Scientist: The target is a cyclophilin-like domain-containing protein from Streptococcus.

Target sequence: MAFLVTIAGESFELILENNASAKAFAKLLPLELDMADVNGNEKFYLLADHLPRKEKCSCSIKTGDLLLCQTNELTFFYDDCKTCFKYTYLGHIKDTTNFSKSMAGKNVTVVFEEK

Starting minibinder: SKVSEEELEKVEEQLKEIINERYEELKDEVKEKLKDMSEEEQEEVVEELYKERIARKAPILAEQLINRIEKENQ

Co-folded model of the target and the binder:
């Protein structure tokens, strides 16, 4: 199922994983989130809902990866990450051209919706 | 402010629970993965990772919890 992510008027296609966590996230849509910057490489939002978690090693985090830390920490990377930690993989941005530029700034509004 | 003292106290309690839960999980992860290290060495690793992963997020968590209550009160 195709999903749309809109940041600062720019739209990106989000491909969600076929797992319980990603399916639970999809049921929350549409979402309009004011996401905060962390470490200059990720945007963060504490979800009001708790989702299933199935954590794995994070050694391959790439720009455009959408992750869940714990049960409710939504994490959207906009740069490649070399720090290893555990997370549940929710999905990724299909074409990351201009994605990092759209994520510039401290807080950005990110809209998640079904196409 | 659009948030009462009672609501702020609940945010503080919720934040403490979140941070403590994540800290305990971090300790368990370090104990499991680095069980050949001494407890003292494990504690040093836990403190380093706490600062990197948990402490940096604490102000952001507080802000987002407060903002959620403010939206609910509108």
């Amino acid at each position: 199922m195709a999903f749309l992510v809109t940041i600062a008027g720019e739209s990106f296609e989000l491909i969600l994983e076929n797992n319980a966590s990603a399916k639970a996230f999809a049921k929350l849509l549409p979402l309009e989130l004011d996401m905060a910057d962390v470490n200059g490489n990720e945007k963060f939002y504490l979800l009001a809902d708790h989702l299933p978690r199935k954590e794995k090693c994070s050694c391959s985090i790439k720009t455009g990866d959408l992750l869940l830390c714990q049960t409710n920490e939504l994490t959207f990377f906009y740069d490649d990450c070399k720090t290893c930690f555990k997370y549940t993989y929710l999905g990724h941005i299909k074409d990351t051209t201009n994605f990092s530029k759209s994520m510039a700034g401290k807080n950005v509004t990110v809209v998640f919706e079904e196409k | 402010s659009k948030v009462s003292e009672e609501e702020l106290e609940k945010v503080e309690e919720q934040l403490k629970e979140i941070i403590n839960e994540r800290y305990e999980e971090l300790k368990d992860e370090v104990k499991e993965k680095l069980k050949d290290m001494s407890e003292e060495e494990q504690e040093e690793v836990v403190e380093e990772l706490y600062k990197e992963r948990i402490a940096r997020k604490a102000p952001i968590l507080a802000e987002q919890l407060i903002n959620r209550i403010e939206k609910e009160n509108q």

Colleague: Every structure and effect we discuss is predicted, and none is measured.

Scientist: Binder I60 rests on target A36 and F44, while binder R68 touches target A48 and hydrogen-bonds to the L46 backbone. With I60A/R68E, would the binder hold on more firmly?

Colleague: No, less firmly, by prediction. A60 keeps only target F44, and E68 just grazes target Y45. Binder R53 and Q64 also lose bonds to the target backbone. These losses probably contribute, but neither substitution can be singled out.

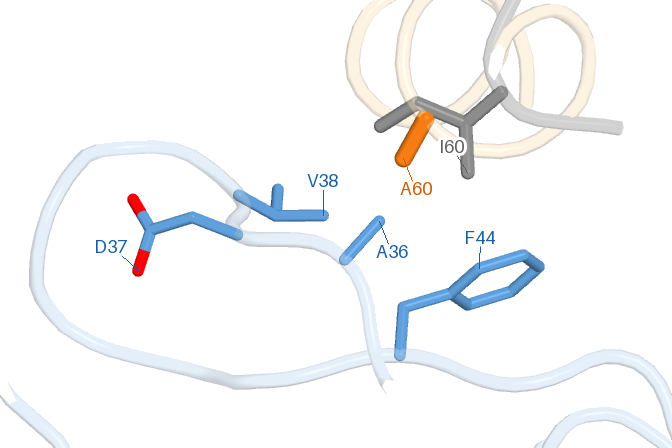
I60A beside target A36, V38 and F44, with the old side chain gray, the new one orange and target residues blue. Dashes in these pictures mark polar contacts in a single prediction; only those that persist from model to model count as bonds in the text.

Scientist: Binder R22 touches target Q70, hydrogen-bonds to N72 and forms a salt bridge with E73. Binder D36 and K71 have no steady partners. Would R22N/D36K/R68E/K71E compromise the hold?

Colleague: Yes, likely severely. No reliable bound arrangement emerges. Removing both interface arginines is a plausible cause, though their effects are not isolated.

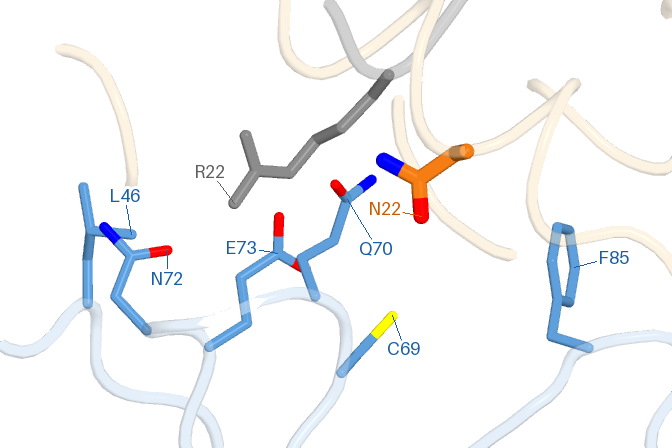
R22N near target Q70, N72 and E73.

Scientist: Next is R22N/E25Q/E52T/Q64V. Binder E25 pairs with target R53 and hydrogen-bonds to Q70, and binder E52 skims target T83. Binder Q64 lies against target F44 and Y45, bonding to the F44 and L46 backbone. Does this variant hold more tightly?

Colleague: Seemingly not; its predicted grip loosens greatly, and its placement is uncertain. Valine's side chain cannot make glutamine's hydrogen bonds, which may be part of the reason.

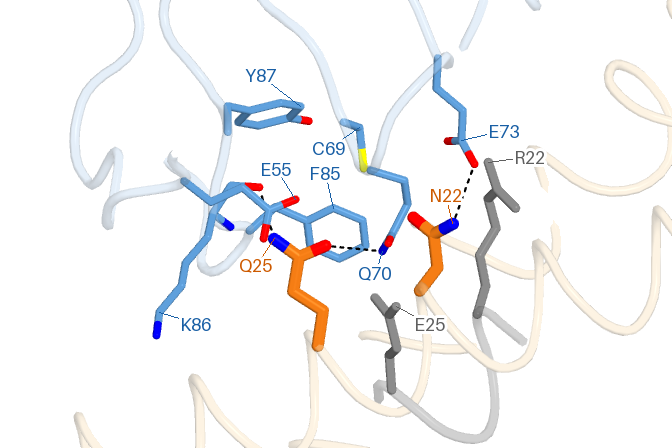
R22N/E25Q near target Q70, E73 and F85.

Scientist: Binder K33 sits near the like-charged target K86, and binder L61 covers target F44 and L46. If we change these along with E25 and I60, in E25R/K33I/I60V/L61S, should we expect improvement?

Colleague: No, expect a steep decline, with no dependable structure of the complex. Smaller side chains may leave target F44 poorly covered, and R25 could repel target R53.

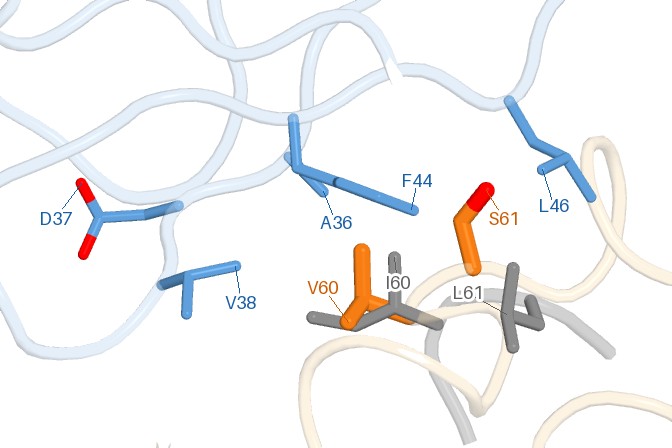
I60V/L61S beside target A36, F44 and L46.

Scientist: The binder's own R53 leans on target F85 and bonds to the C84 backbone. Is R53Y/Q64L, which also replaces the backbone-binding glutamine, beneficial, detrimental or neutral?

Colleague: Strongly detrimental, in the prediction. The new contacts cannot be trusted, but leucine, like valine, lacks the amide of Q64, making it a reasonable suspect.

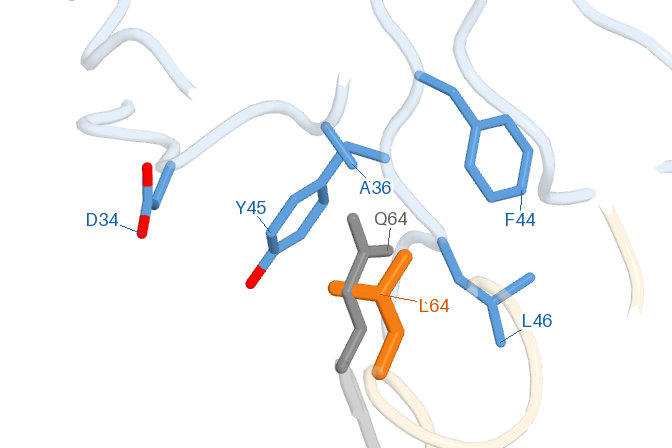
Q64L beside target F44, Y45 and L46.

Scientist: Back to binder E25, the partner of target R53 and Q70. Would E25S alone give a firmer hold?

Colleague: No, the modelled hold is about as firm as before, so the starting design remains the current lead. Serine still bonds to target Q70. The salt bridge seems dispensable, or perhaps a new one between binder E32 and target K86 compensates.

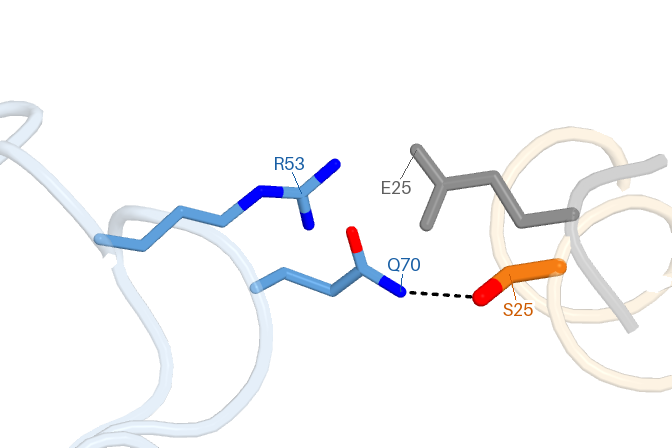
E25S with target R53 and Q70.

Scientist: Binder E21 has no steady contact, and E29 only brushes target K86. Would E21A/E25S/E29V/L61I, which also alters the leucine over target F44 and L46, compromise the hold?

Colleague: Unlikely; it is predicted to tighten, and this becomes the current lead. V29 nestles against target C57, C84, F85 and K86, and the A21 backbone bonds to target Q70. S25 makes only glancing contacts, I61 keeps target F44, and binder I18 now meets target L46. The nonpolar packing of V29 is an attractive explanation, but the credit belongs to the set.

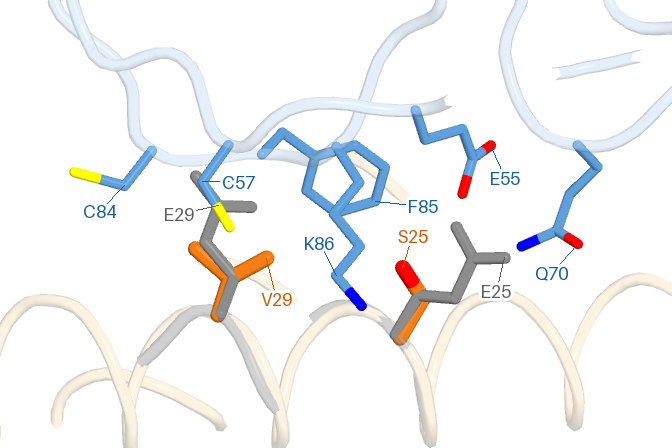
E29V/E25S near target C57, Q70, C84, F85 and K86, with the old binder laid onto the new pose.

Scientist: In this lead, binder K57 touches target V38 and F44 and pairs with E42. Does the K57R variant hold more tightly?

Colleague: Seemingly yes, by prediction, and K57R joins the current lead. Arginine keeps target V38 and the E42 salt bridge. Its broader charged group may suit that carboxylate, but no added contact explains the gain.

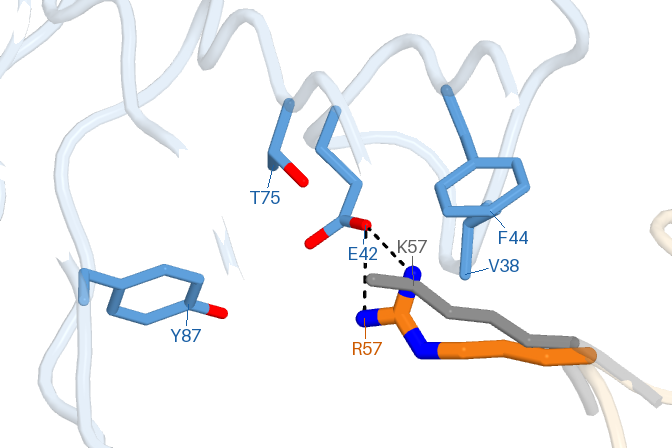
K57R among target V38, E42 and F44.

Scientist: Binder R22 now meets target C69 and E73, and S25 hardly engages. Binder R53 and I60 rest on target F85 and F44, respectively. Should we expect improvement from R22H/S25E/R53N/I60D?

Colleague: No, expect a large decline. H22 hydrogen-bonds to target E73 without the salt bridge. E25 regains target R53 but approaches the negative E55, while N53 keeps target F85. D60 puts a charge against nonpolar target A36 and V38. Poorly placed charges may account for the decline.

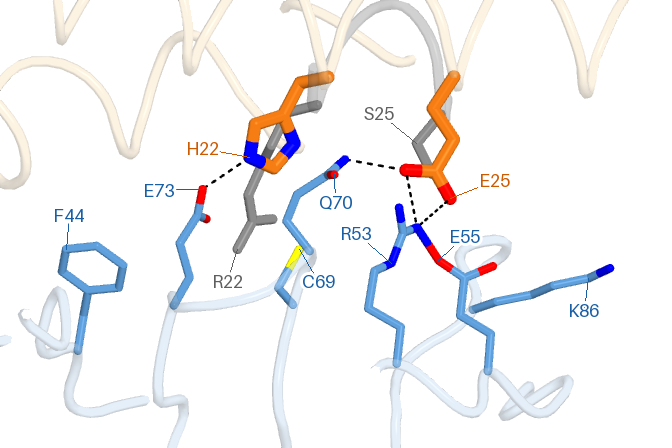
R22H/S25E near target R53, E55, Q70 and E73.

Scientist: Binder I18 sits against target L46. Which label fits I18N: beneficial, detrimental or neutral?

Colleague: Detrimental, as modelled. Asparagine bonds to target E73 instead, and binder A21 loses target Q70. The new polar contact apparently does not repay the lost packing.

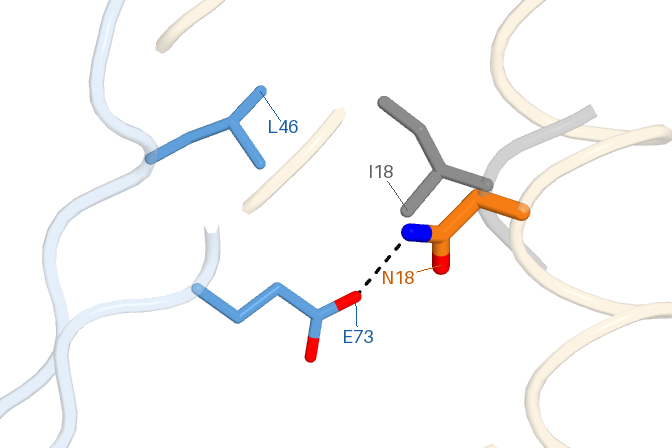
I18N with target L46 and E73.

Scientist: Binder D28 only grazes target K86. Had the design carried D28N, would it hold more firmly?

Colleague: No, less firmly, the prediction says. N28 has no steady contact. The contacts explain little, although a negative charge can attract a lysine without close packing.

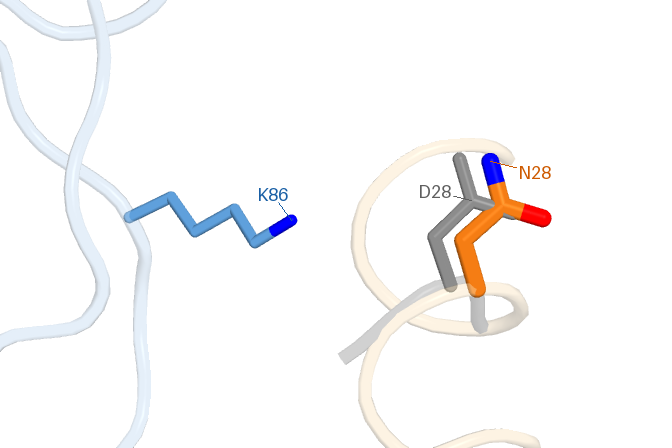
D28N beside target K86.

Scientist: Binder R53 still lies on target F85. Would R53L compromise the hold?

Colleague: Unlikely; the predicted hold stays about the same, and the lead is unchanged. Leucine also lies on F85, suggesting that this contact needs no positive charge.

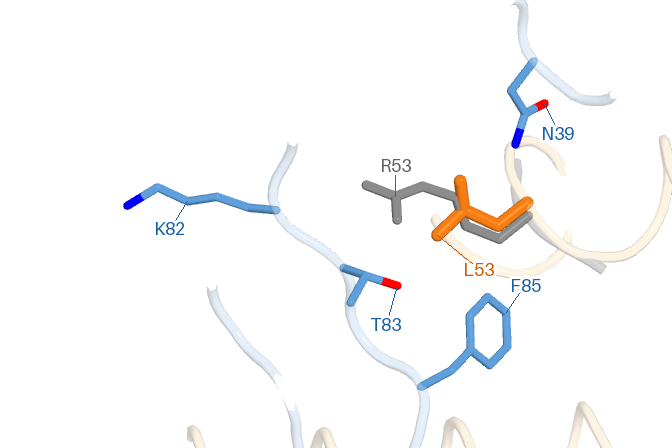
R53L near target N39, T83 and F85.

Scientist: Binder R56 hydrogen-bonds to target N39. Changing it along with that arginine on F85 gives R53Q/R56P. Does this variant hold more tightly?

Colleague: Seemingly yes; it is predicted to improve and becomes the current lead. Q53 takes over the bond to target N39 and touches C84 and F85, while P56 scarcely reaches N39. Binder R22 gains a bond to target Y87, and S25 to the target K86 backbone, though I60 leaves target F44. The added hydrogen bonds may explain it, but neither substitution is tested alone.

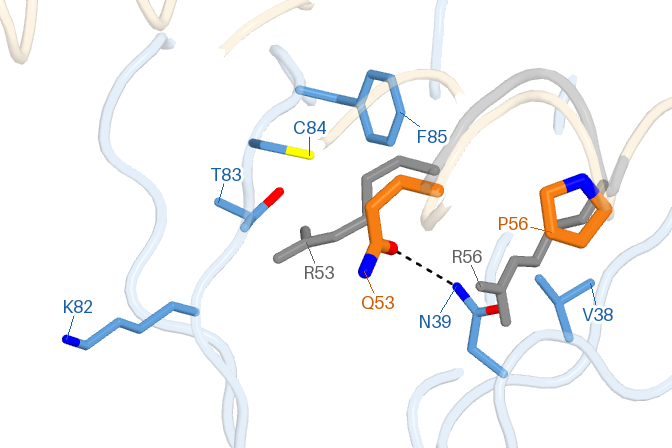
R53Q/R56P near target N39, C84 and F85.

Scientist: Binder L26 and V29 both touch target C84 and F85, and V29 also reaches target C57. Should we expect L26W/V29M to improve things?

Colleague: No, expect a decline. W26 keeps only target F85, while M29 adds target K86. The new hydrogen bonds from binder R22 and S25 disappear, so the extra bulk may displace the first helix.

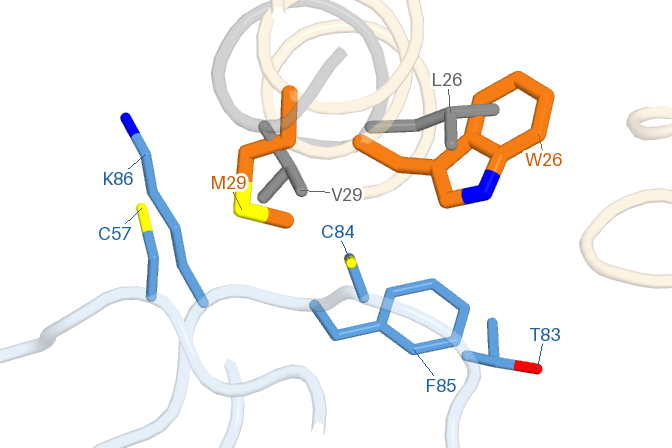
L26W/V29M beside target C57, C84, F85 and K86.

Scientist: Binder Q64 still bonds to the backbone of target F44 and L46. Is Q64I beneficial, detrimental or neutral?

Colleague: Strongly detrimental, by prediction. Isoleucine touches target L46 but cannot supply those bonds, and binder R22 and Q53 lose theirs to target Y87 and N39. This single substitution suggests the amide matters, consistent with the designs containing Q64V and Q64L.

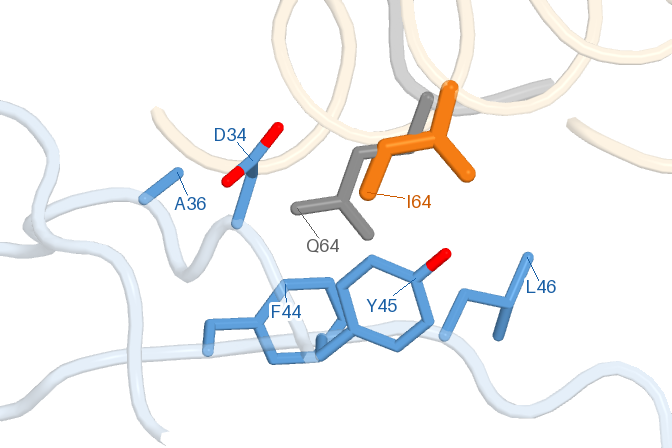
Q64I beside target F44, Y45 and L46.

Scientist: Binder K33 now touches target S58, and binder I54 meets target F85. Would K33L/I54E give a firmer hold?

Colleague: No, it is computed to be about as firm, so neither is kept. L33 moves to target C84, and E54 retains target F85. Binder S25 trades its bond to target K86 for one to Q70, and R22 loses target Y87. Gains and losses may cancel.

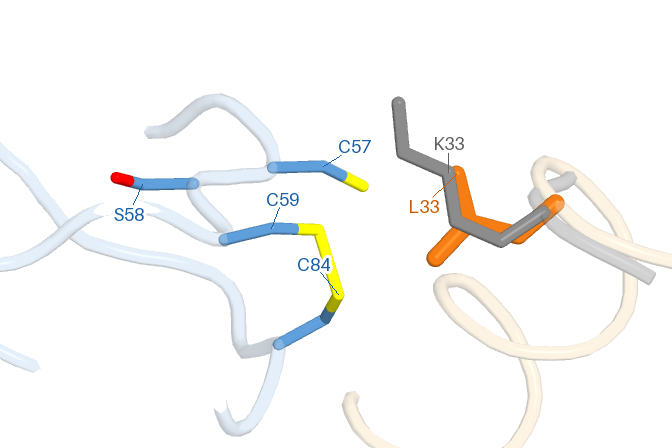
K33L near target C57, S58 and C84.

Scientist: Which design comes out best overall?

Colleague: The one carrying E21A/E25S/E29V/R53Q/R56P/K57R/L61I. It is predicted to be far better than the start, with a confidently modelled interface.

Final sequence: SKVSEEELEKVEEQLKEIINARYESLKDVVKEKLKDMSEEEQEEVVEELYKEQIAPRAPIIAEQLINRIEKENQ

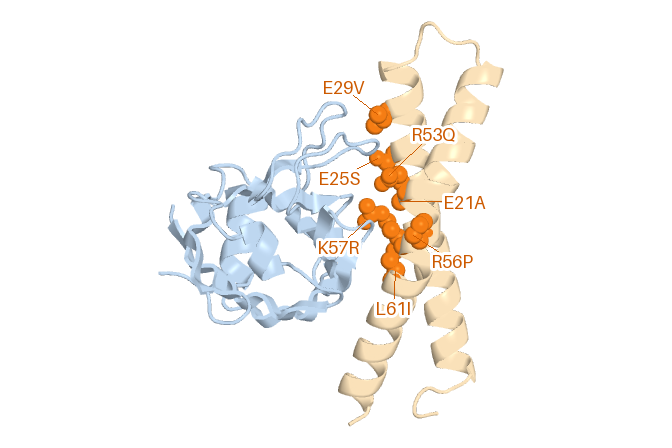
The whole final complex, with the target pale blue, the binder pale orange and side chains that differ from the start as orange spheres.

Scientist: What does this target want from a binder?

Colleague: The predictions favor polar side chains that reach the target backbone at F44 and L46: most clearly binder Q64, supported by R68. They favor nonpolar packing nearby, with binder I18 and L65 on target L46 and I61 on target F44, and moderately sized L26 and V29 against target C84 and F85. Complementary charges appear useful too: binder R22 with target E73, R57 with target E42, and D28 with target K86. Binder position 53 is more tolerant, with glutamine reaching both target F85 and N39.

They disfavor nonpolar replacements for binder Q64 and asparagine at 18 or 28. Less certainly, since these substitutions come in groups, they argue against extra bulk at 26 and 29, acidic residues at 60 or 68, and giving up R22.